# Mutating a nanobody against Endonuclease VII

The starting design was a 118-residue nanobody (VHH) that had no well-defined position on its target, Endonuclease VII, so none of its contacts could be assigned. All structures and binding effects described here were computed, and none was measured.

Target sequence: MIWTKDKLWELKELYENPFNNAKEIAEHFNMSVRELYNLAHRKGFVRGTYQEFGYQKCSTCKQILEANSDNFYINKNYKNGFGYECRPCARKRRMKKYYINKDVEK

Starting nanobody: EVQLQESGGGLVQAGGSLRLSCAASGSIFRVINMGWYRQAPGKQREVVAVIFALGRTYYVDSVKGRFTISRDNAKNTVYLQMNSLKPEDTAVYYCNVFSSPYGGGGEWGKGTLVTVSS

Structure prediction before any mutation:
Amino acid sequence: MIWTKDKLWELKELYENPFNNAKEIAEHFNMSVRELYNLAHRKGFVRGTYQEFGYQKCSTCKQILEANSDNFYINKNYKNGFGYECRPCARKRRMKKYYINKDVEK
Amino acid sequence: EVQLQESGGGLVQAGGSLRLSCAASGSIFRVINMGWYRQAPGKQREVVAVIFALGRTYYVDSVKGRFTISRDNAKNTVYLQMNSLKPEDTAVYYCNVFSSPYGGGGEWGKGTLVTVSS
Repeated sequence: MIWTKDKLWELKELYENPFNNAKEIAEHFNMSVRELYNLAHRKGFVRGTYQEFGYQKCSTCKQILEANSDNFYINKNYKNGFGYECRPCARKRRMKKYYINKDVEK
Repeated sequence: EVQLQESGGGLVQAGGSLRLSCAASGSIFRVINMGWYRQAPGKQREVVAVIFALGRTYYVDSVKGRFTISRDNAKNTVYLQMNSLKPEDTAVYYCNVFSSPYGGGGEWGKGTLVTVSS
């Protein structure tokens, strides 16, 4: 394959986005996954992380969500300003604790 | 960065069809993953369909077999063909860069309202 500047730019953008499957990228460019990784290494392309795209993984359910106040509670103690447990999981844990305390009191 | 404009919503009878369009700007369109999301009144916004940069698709179970997502890189446009529409499909539909099932990677637009009457 002849690597034009445009094709290399396309490969870099696809590769560095962590949501793109490396097998699909390799197939798109008619190469093996090993060849893709070797080329990326030679060119200095690195797989991005979802944090660089403004997302974080919930510590409880492991779902990847946009890092904002809609999905996570604000917490100034963390670098990004949000706690790592998503709002649904935090509500579920709070309800579980309520029922345990209610049973003990009876 | 990426500017997005939804269109194609409207009022339709149950069992009918609509085609939504999402026009995007910029040369990066062919390398980004795109999603259609919807939000019904009083509910959380949720993904309904995703098309990845290289053509892989994903659909939530409730629309699988009825909705088809597609992209046209020459026109920088993503489509959502919605067939066999049901009243429960009534929502404001949004397109965005896809990064997770619960949220996109960009700013949300105004969306396009789809109303399905019984």

Residues are numbered sequentially along each chain, not by an antibody scheme. Every mutation was made in the nanobody, and each round was compared with the template, meaning the best design up to that point.

## Round 1: S27W/S99W

Predicted affinity (S27W/S99W): about level with the template. This variant did settle into a defined pose, in which W99 of CDR3 lay against target N17, F19, F53 and Y55, while W27 of CDR1 found no lasting partner. Tryptophan offers a broad face to aromatic neighbours, yet the packing brought no net benefit in this pair. Neither mutation was kept.

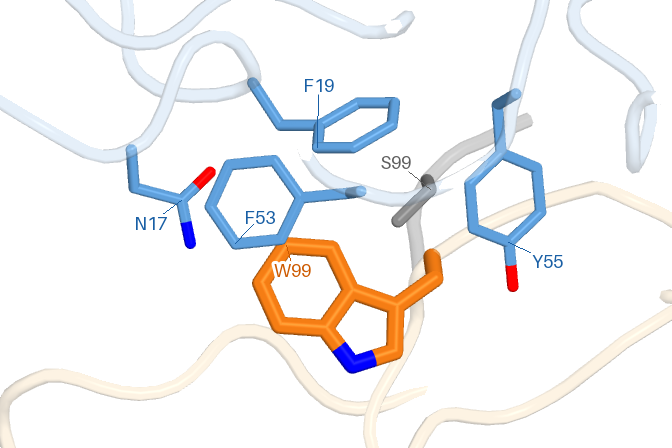
S99W beside target N17, F19, F53 and Y55, with the old side chain in gray, the new one in orange and target residues in blue. Each close-up shows one of several predicted models, with close polar atoms joined by dashes; only those that persist from model to model count as bonds in the text.

## Round 2: L54Q

According to the structural model, L54Q decreased binding to the target. It replaced a hydrophobic CDR2 side chain with a polar amide of similar size. The position may prefer leucine, but neither design could be placed reliably, so no lost contact could be identified. The template was retained.

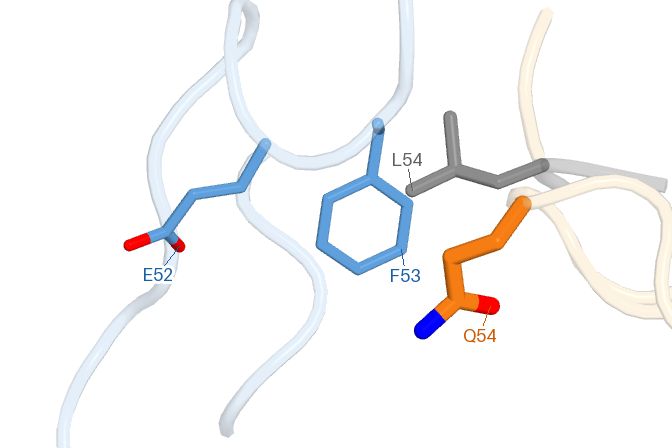
L54Q with target E52 and F53, the old binder superimposed on the new pose.

## Round 3: F52L/L54I

The F52L/L54I variant was predicted to lose affinity and was dropped. Both CDR2 positions stayed hydrophobic, but 52 lost its aromatic ring and 54 now branched closer to the backbone. The pose remained uncertain, and this round alone could not divide the loss between the two mutations.

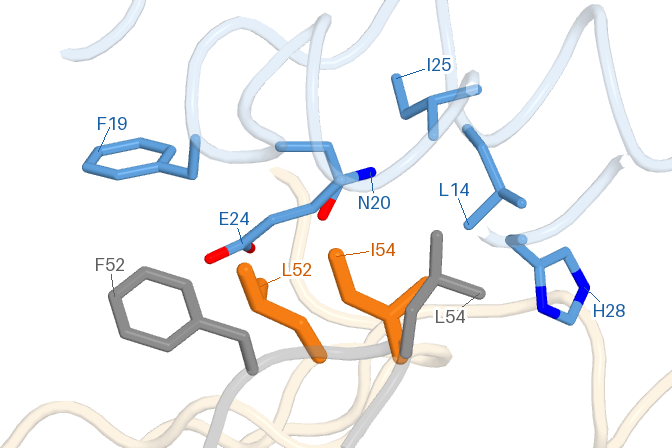
F52L/L54I with target L14, F19, N20, E24, I25 and H28.

## Round 4: V31F

Predicted affinity (V31F): a decline from the template. A compact CDR1 valine became a much larger aromatic residue. The added hydrophobic surface did not give the nanobody a definite site, and there were no dependable contacts to explain the decline. V31 stayed.

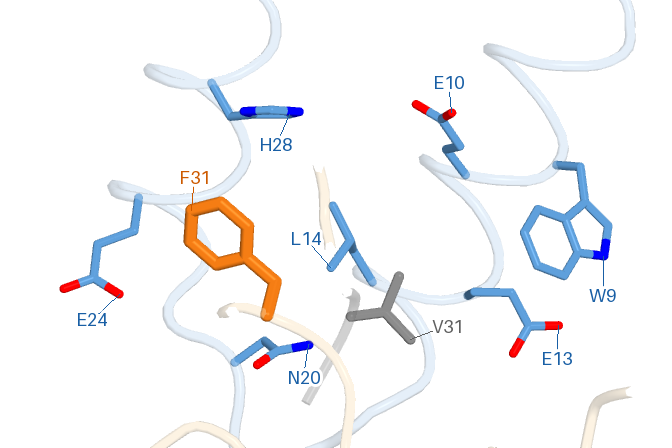
V31F with target residues including W9, E10, E13 and L14.

## Round 5: L54F

In the model, L54F weakened binding. Unlike glutamine, phenylalanine preserved the nonpolar character of this CDR2 position, which suggested that hydrophobicity alone was not enough there. The binding geometry was still unresolved, and the mutation was discarded.

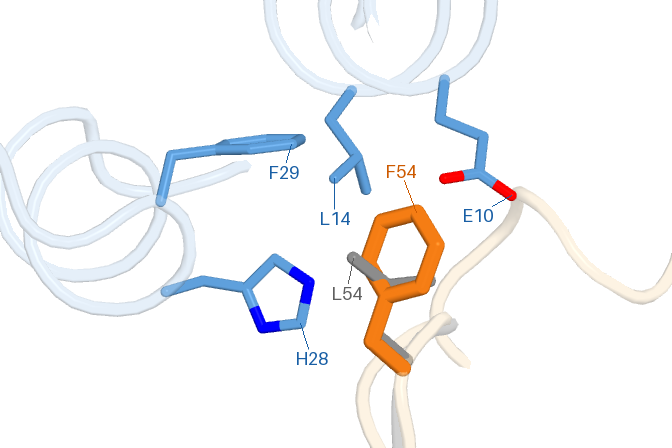
L54F with target E10, L14, H28 and F29, the old binder overlaid on the new pose.

## Round 6: L54I

The L54I variant was expected to bind less tightly than the template and was not kept. This isolated one half of round 3: isoleucine was unfavorable even without F52L. Because leucine and isoleucine are isomers, side-chain shape or backbone preference may have mattered, although no trustworthy pose was available to check this.

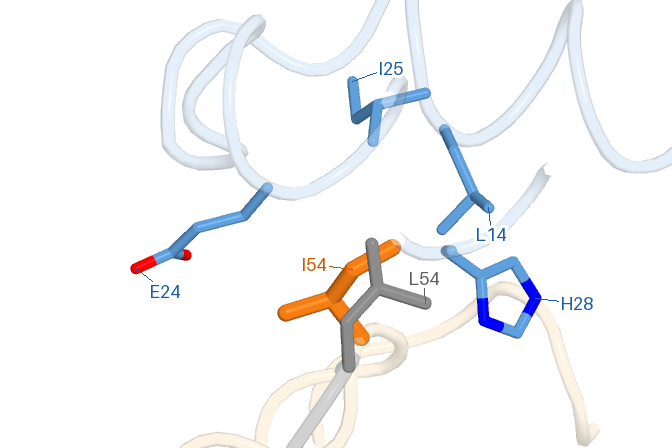
L54I with target L14, E24, I25 and H28.

## Round 7: L54K

Computed affinity (L54K): lower than the template's. Lysine put a flexible, positively charged side chain into CDR2, but the placement stayed too uncertain to assign any salt bridge. Leucine remained, having now outperformed polar, aromatic, isomeric and charged replacements.

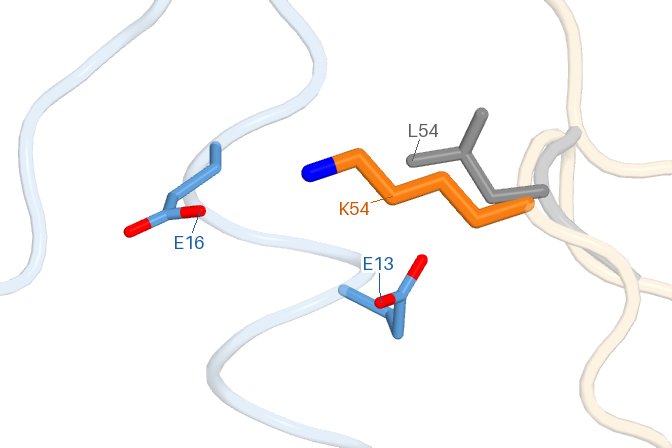
L54K with target E13 and E16, the old binder superimposed on the new pose.

## Round 8: S27G

According to the structural model, S27G left binding essentially unaffected. The variant adopted a defined pose, with G27 of CDR1 making no persistent contact with the target. Tryptophan had found no partner there either, suggesting that position 27 lay outside the interface. The template kept its serine.

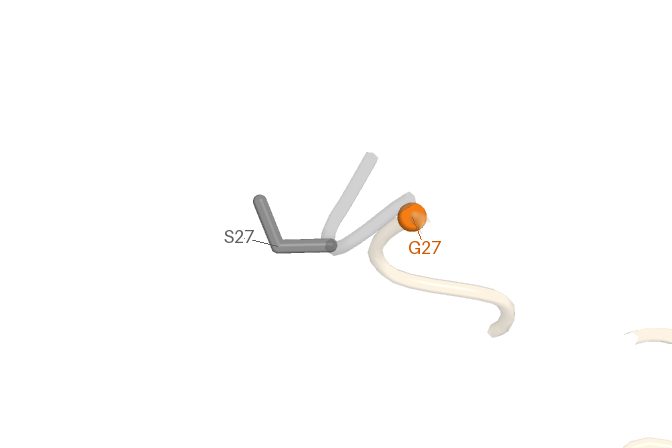
S27G, with no target residue near enough to be drawn.

## Round 9: N33L/L54I

The N33L/L54I variant was predicted to lose affinity and was set aside. N33L removed a CDR1 amide capable of hydrogen bonding, and no reliable pose emerged. Since L54I had been unfavorable alone, the result said little about leucine at 33.

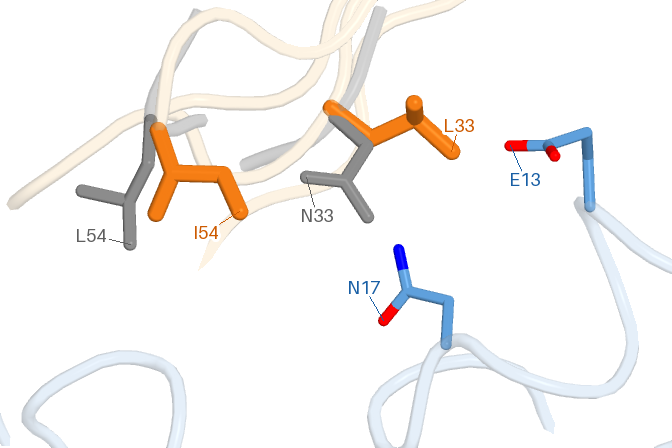
N33L/L54I with target E13 and N17, the old binder overlaid on the new pose.

## Round 10: R30Y/S100M

Predicted affinity (R30Y/S100M): a drop from the template. CDR1 exchanged a positive charge for an aromatic ring, while a small polar CDR3 residue became longer and hydrophobic. With the nanobody's position undetermined, the loss could not be traced to a contact or to either mutation. Both were discarded.

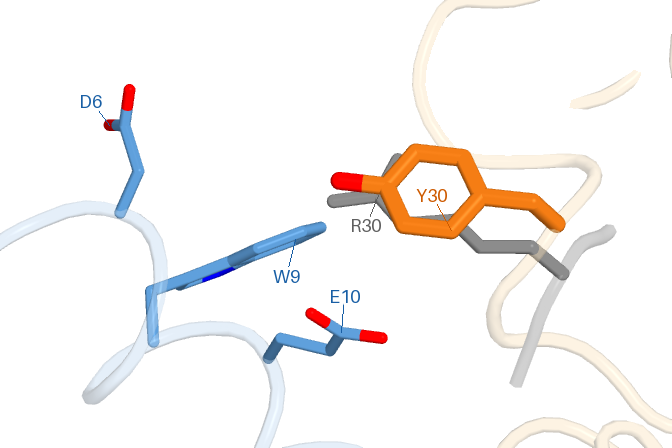
R30Y with target D6, W9 and E10.

## Round 11: R30A/G105M

In the model, R30A/G105M reduced binding, and the template was retained. This was the second unfavorable pair to remove R30, which hinted that the arginine was useful. However, G105M also altered a flexible glycine run in CDR3, and the complex was too poorly defined to separate these explanations.

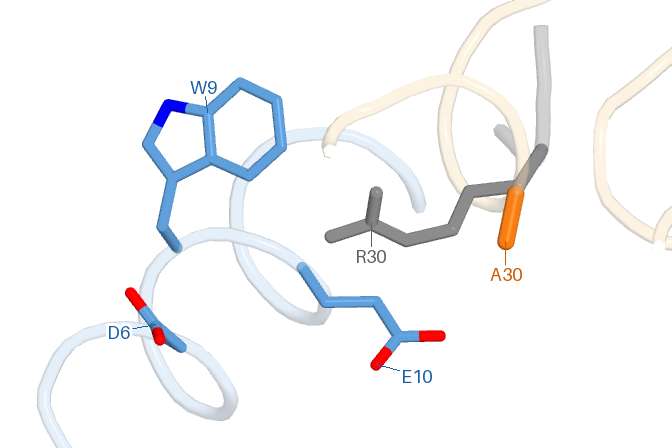
R30A with target D6, W9 and E10.

## Round 12: A53W

The A53W variant was expected to lose affinity. It placed the largest side chain between F52 and L54 of CDR2, where there had been only a methyl group. Crowding was a plausible cause, though no dependable pose showed it. A53 stayed.

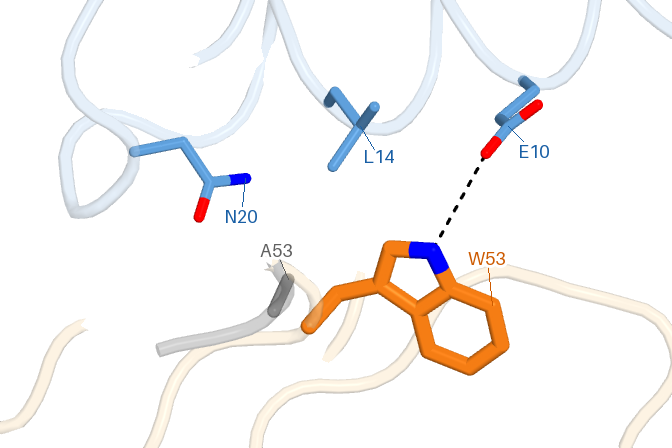
A53W with target E10, L14 and N20.

## Round 13: S100G

Predicted affinity (S100G): an improvement over the template. The nanobody now took up a defined position, with G100 of CDR3 just grazing target F53. So light a contact hardly accounted for the gain. Glycine allows backbone angles that serine disfavors, and it may have let the loop fit the target more easily. S100G was carried forward in the new template.

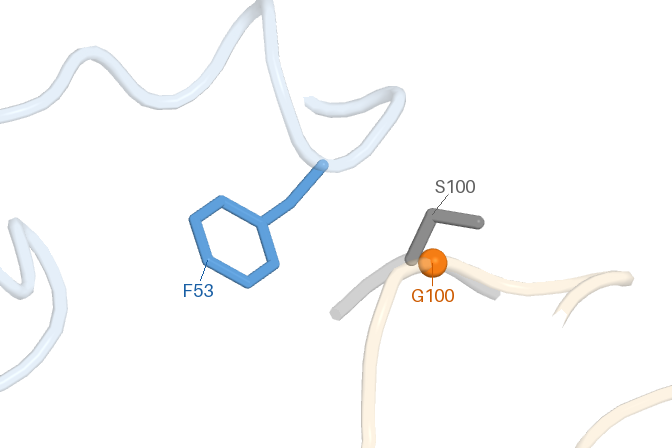
S100G with target F53, the old binder superimposed on the new pose.

## Round 14: S99G/Y102R

According to the structural model, S99G/Y102R greatly increased binding. In the template's CDR3, S99 had only brushed target F53, and Y102 had held no consistent contact. After the mutations, the G99 backbone formed hydrogen bonds with target N17 and Y55, while R102 made salt bridges with target E16 and E52 and rested against F53. The pose shifted, and nanobody R30 lost a salt bridge with target E10.

Arginine probably suited this patch because its charged tip could pair with the glutamates while its long side chain covered the aromatic ring. Glycine may have helped the backbone approach its partners. Neither mutation was tried alone, so the credit belonged to the pair, and both entered the template.

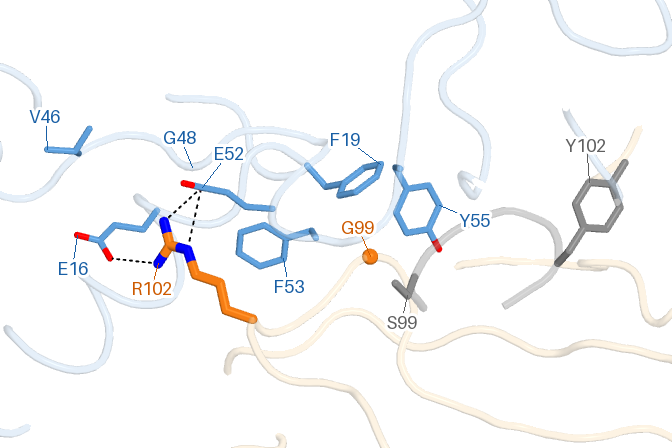
S99G/Y102R with target residues including E16, E52, F53 and Y55, the old binder overlaid on the new pose.

## Round 15: G106N

The G106N variant was predicted to gain affinity. Neither glycine nor asparagine at this CDR3 position made a stable contact with the target, so the contacts did not explain the gain. One possibility was that replacing the last of four consecutive glycines restrained the loop. G106N was added to the template.

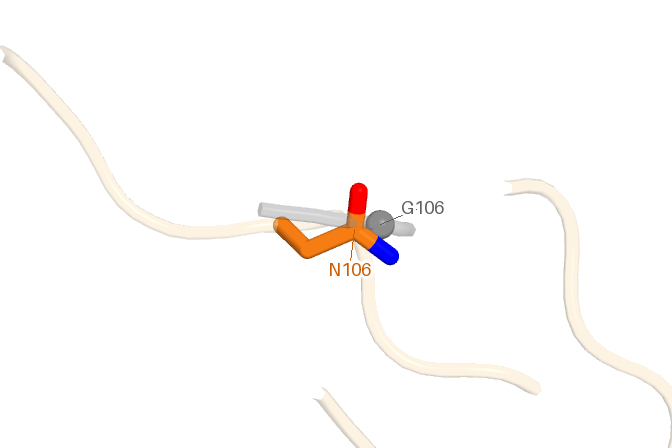
G106N, with no target residue close enough to be shown.

## Round 16: A53V

Predicted affinity (A53V): a steep decline from the template. A53 of CDR2 had made only glancing contact with target L14, and valine packed against it more fully. Elsewhere, nanobody N33 lost its hydrogen bond to target N20, while nanobody N106 gained hydrogen bonds to target Y55 and E66.

The branched side chain may have pushed the neighbouring loops out of their preferred fit, at a cost the new contacts did not repay. A shortage of room would also agree with the result for A53W. The mutation was rejected.

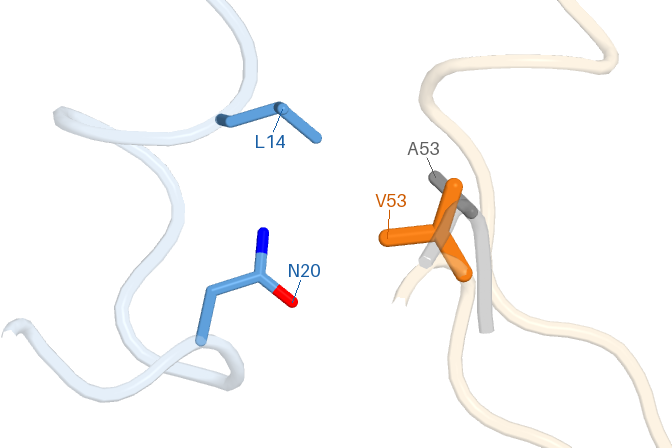
A53V with target L14 and N20.

## The final design

The best design was the template from round 15, carrying S99G/S100G/Y102R/G106N, all in CDR3. It was predicted to bind far better than the starting nanobody, with moderate confidence in the modelled interface.

Final nanobody: EVQLQESGGGLVQAGGSLRLSCAASGSIFRVINMGWYRQAPGKQREVVAVIFALGRTYYVDSVKGRFTISRDNAKNTVYLQMNSLKPEDTAVYYCNVFGGPRGGGNEWGKGTLVTVSS

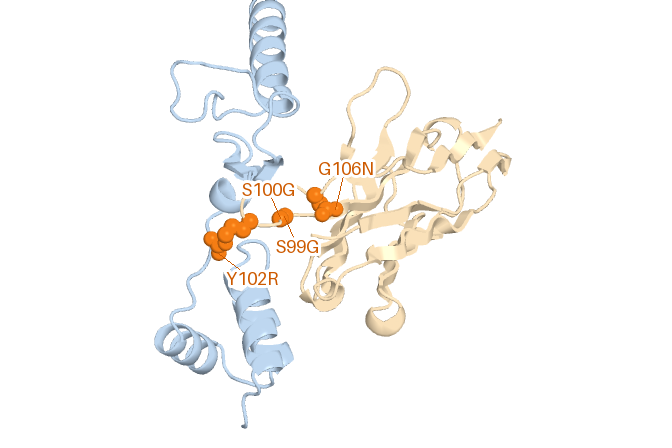
The whole final complex, with the target in pale blue, the nanobody in pale orange and the side chains that differ from the start as orange spheres.

## What the target wants from a binder

In CDR3, the predictions favored glycines at 99 and 100 and a long, positive side chain at 102. R102 bridged target E16 and E52 and lay against F53, while the G99 backbone bonded to target N17 and Y55, although these two were only tested together. Nanobody G103 added a hydrogen bond between its backbone and that of target E52, and the aromatic F98 met target F19. Asparagine was preferred to glycine at 106 without any steady contact.

In CDR1 and CDR2, the modelled interface rested on the original residues. Hydrophobic I28 and V31 packed against target W9, with V31 also reaching target E10, E13 and L14. Positive R30 paired with target D6 and leaned on W9, and the N33 amide bonded to target N20. Aromatic F52 covered target F19, and L54 fitted against target L14, E24, I25 and H28. R56 supplied a salt bridge to target E24 and a hydrogen bond to the backbone of target F19.

The predictions argued against enlarging nanobody A53 or V31 and against replacing L54, though most of that evidence came from designs without a settled pose. The case for keeping R30, N33 and F52 was less direct, since each was mutated only in a pair. Overall, the models favored a small residue at 53, the existing hydrophobic shapes in CDR1 and CDR2, and a CDR3 that offered backbone hydrogen bonds and a positive charge to the target.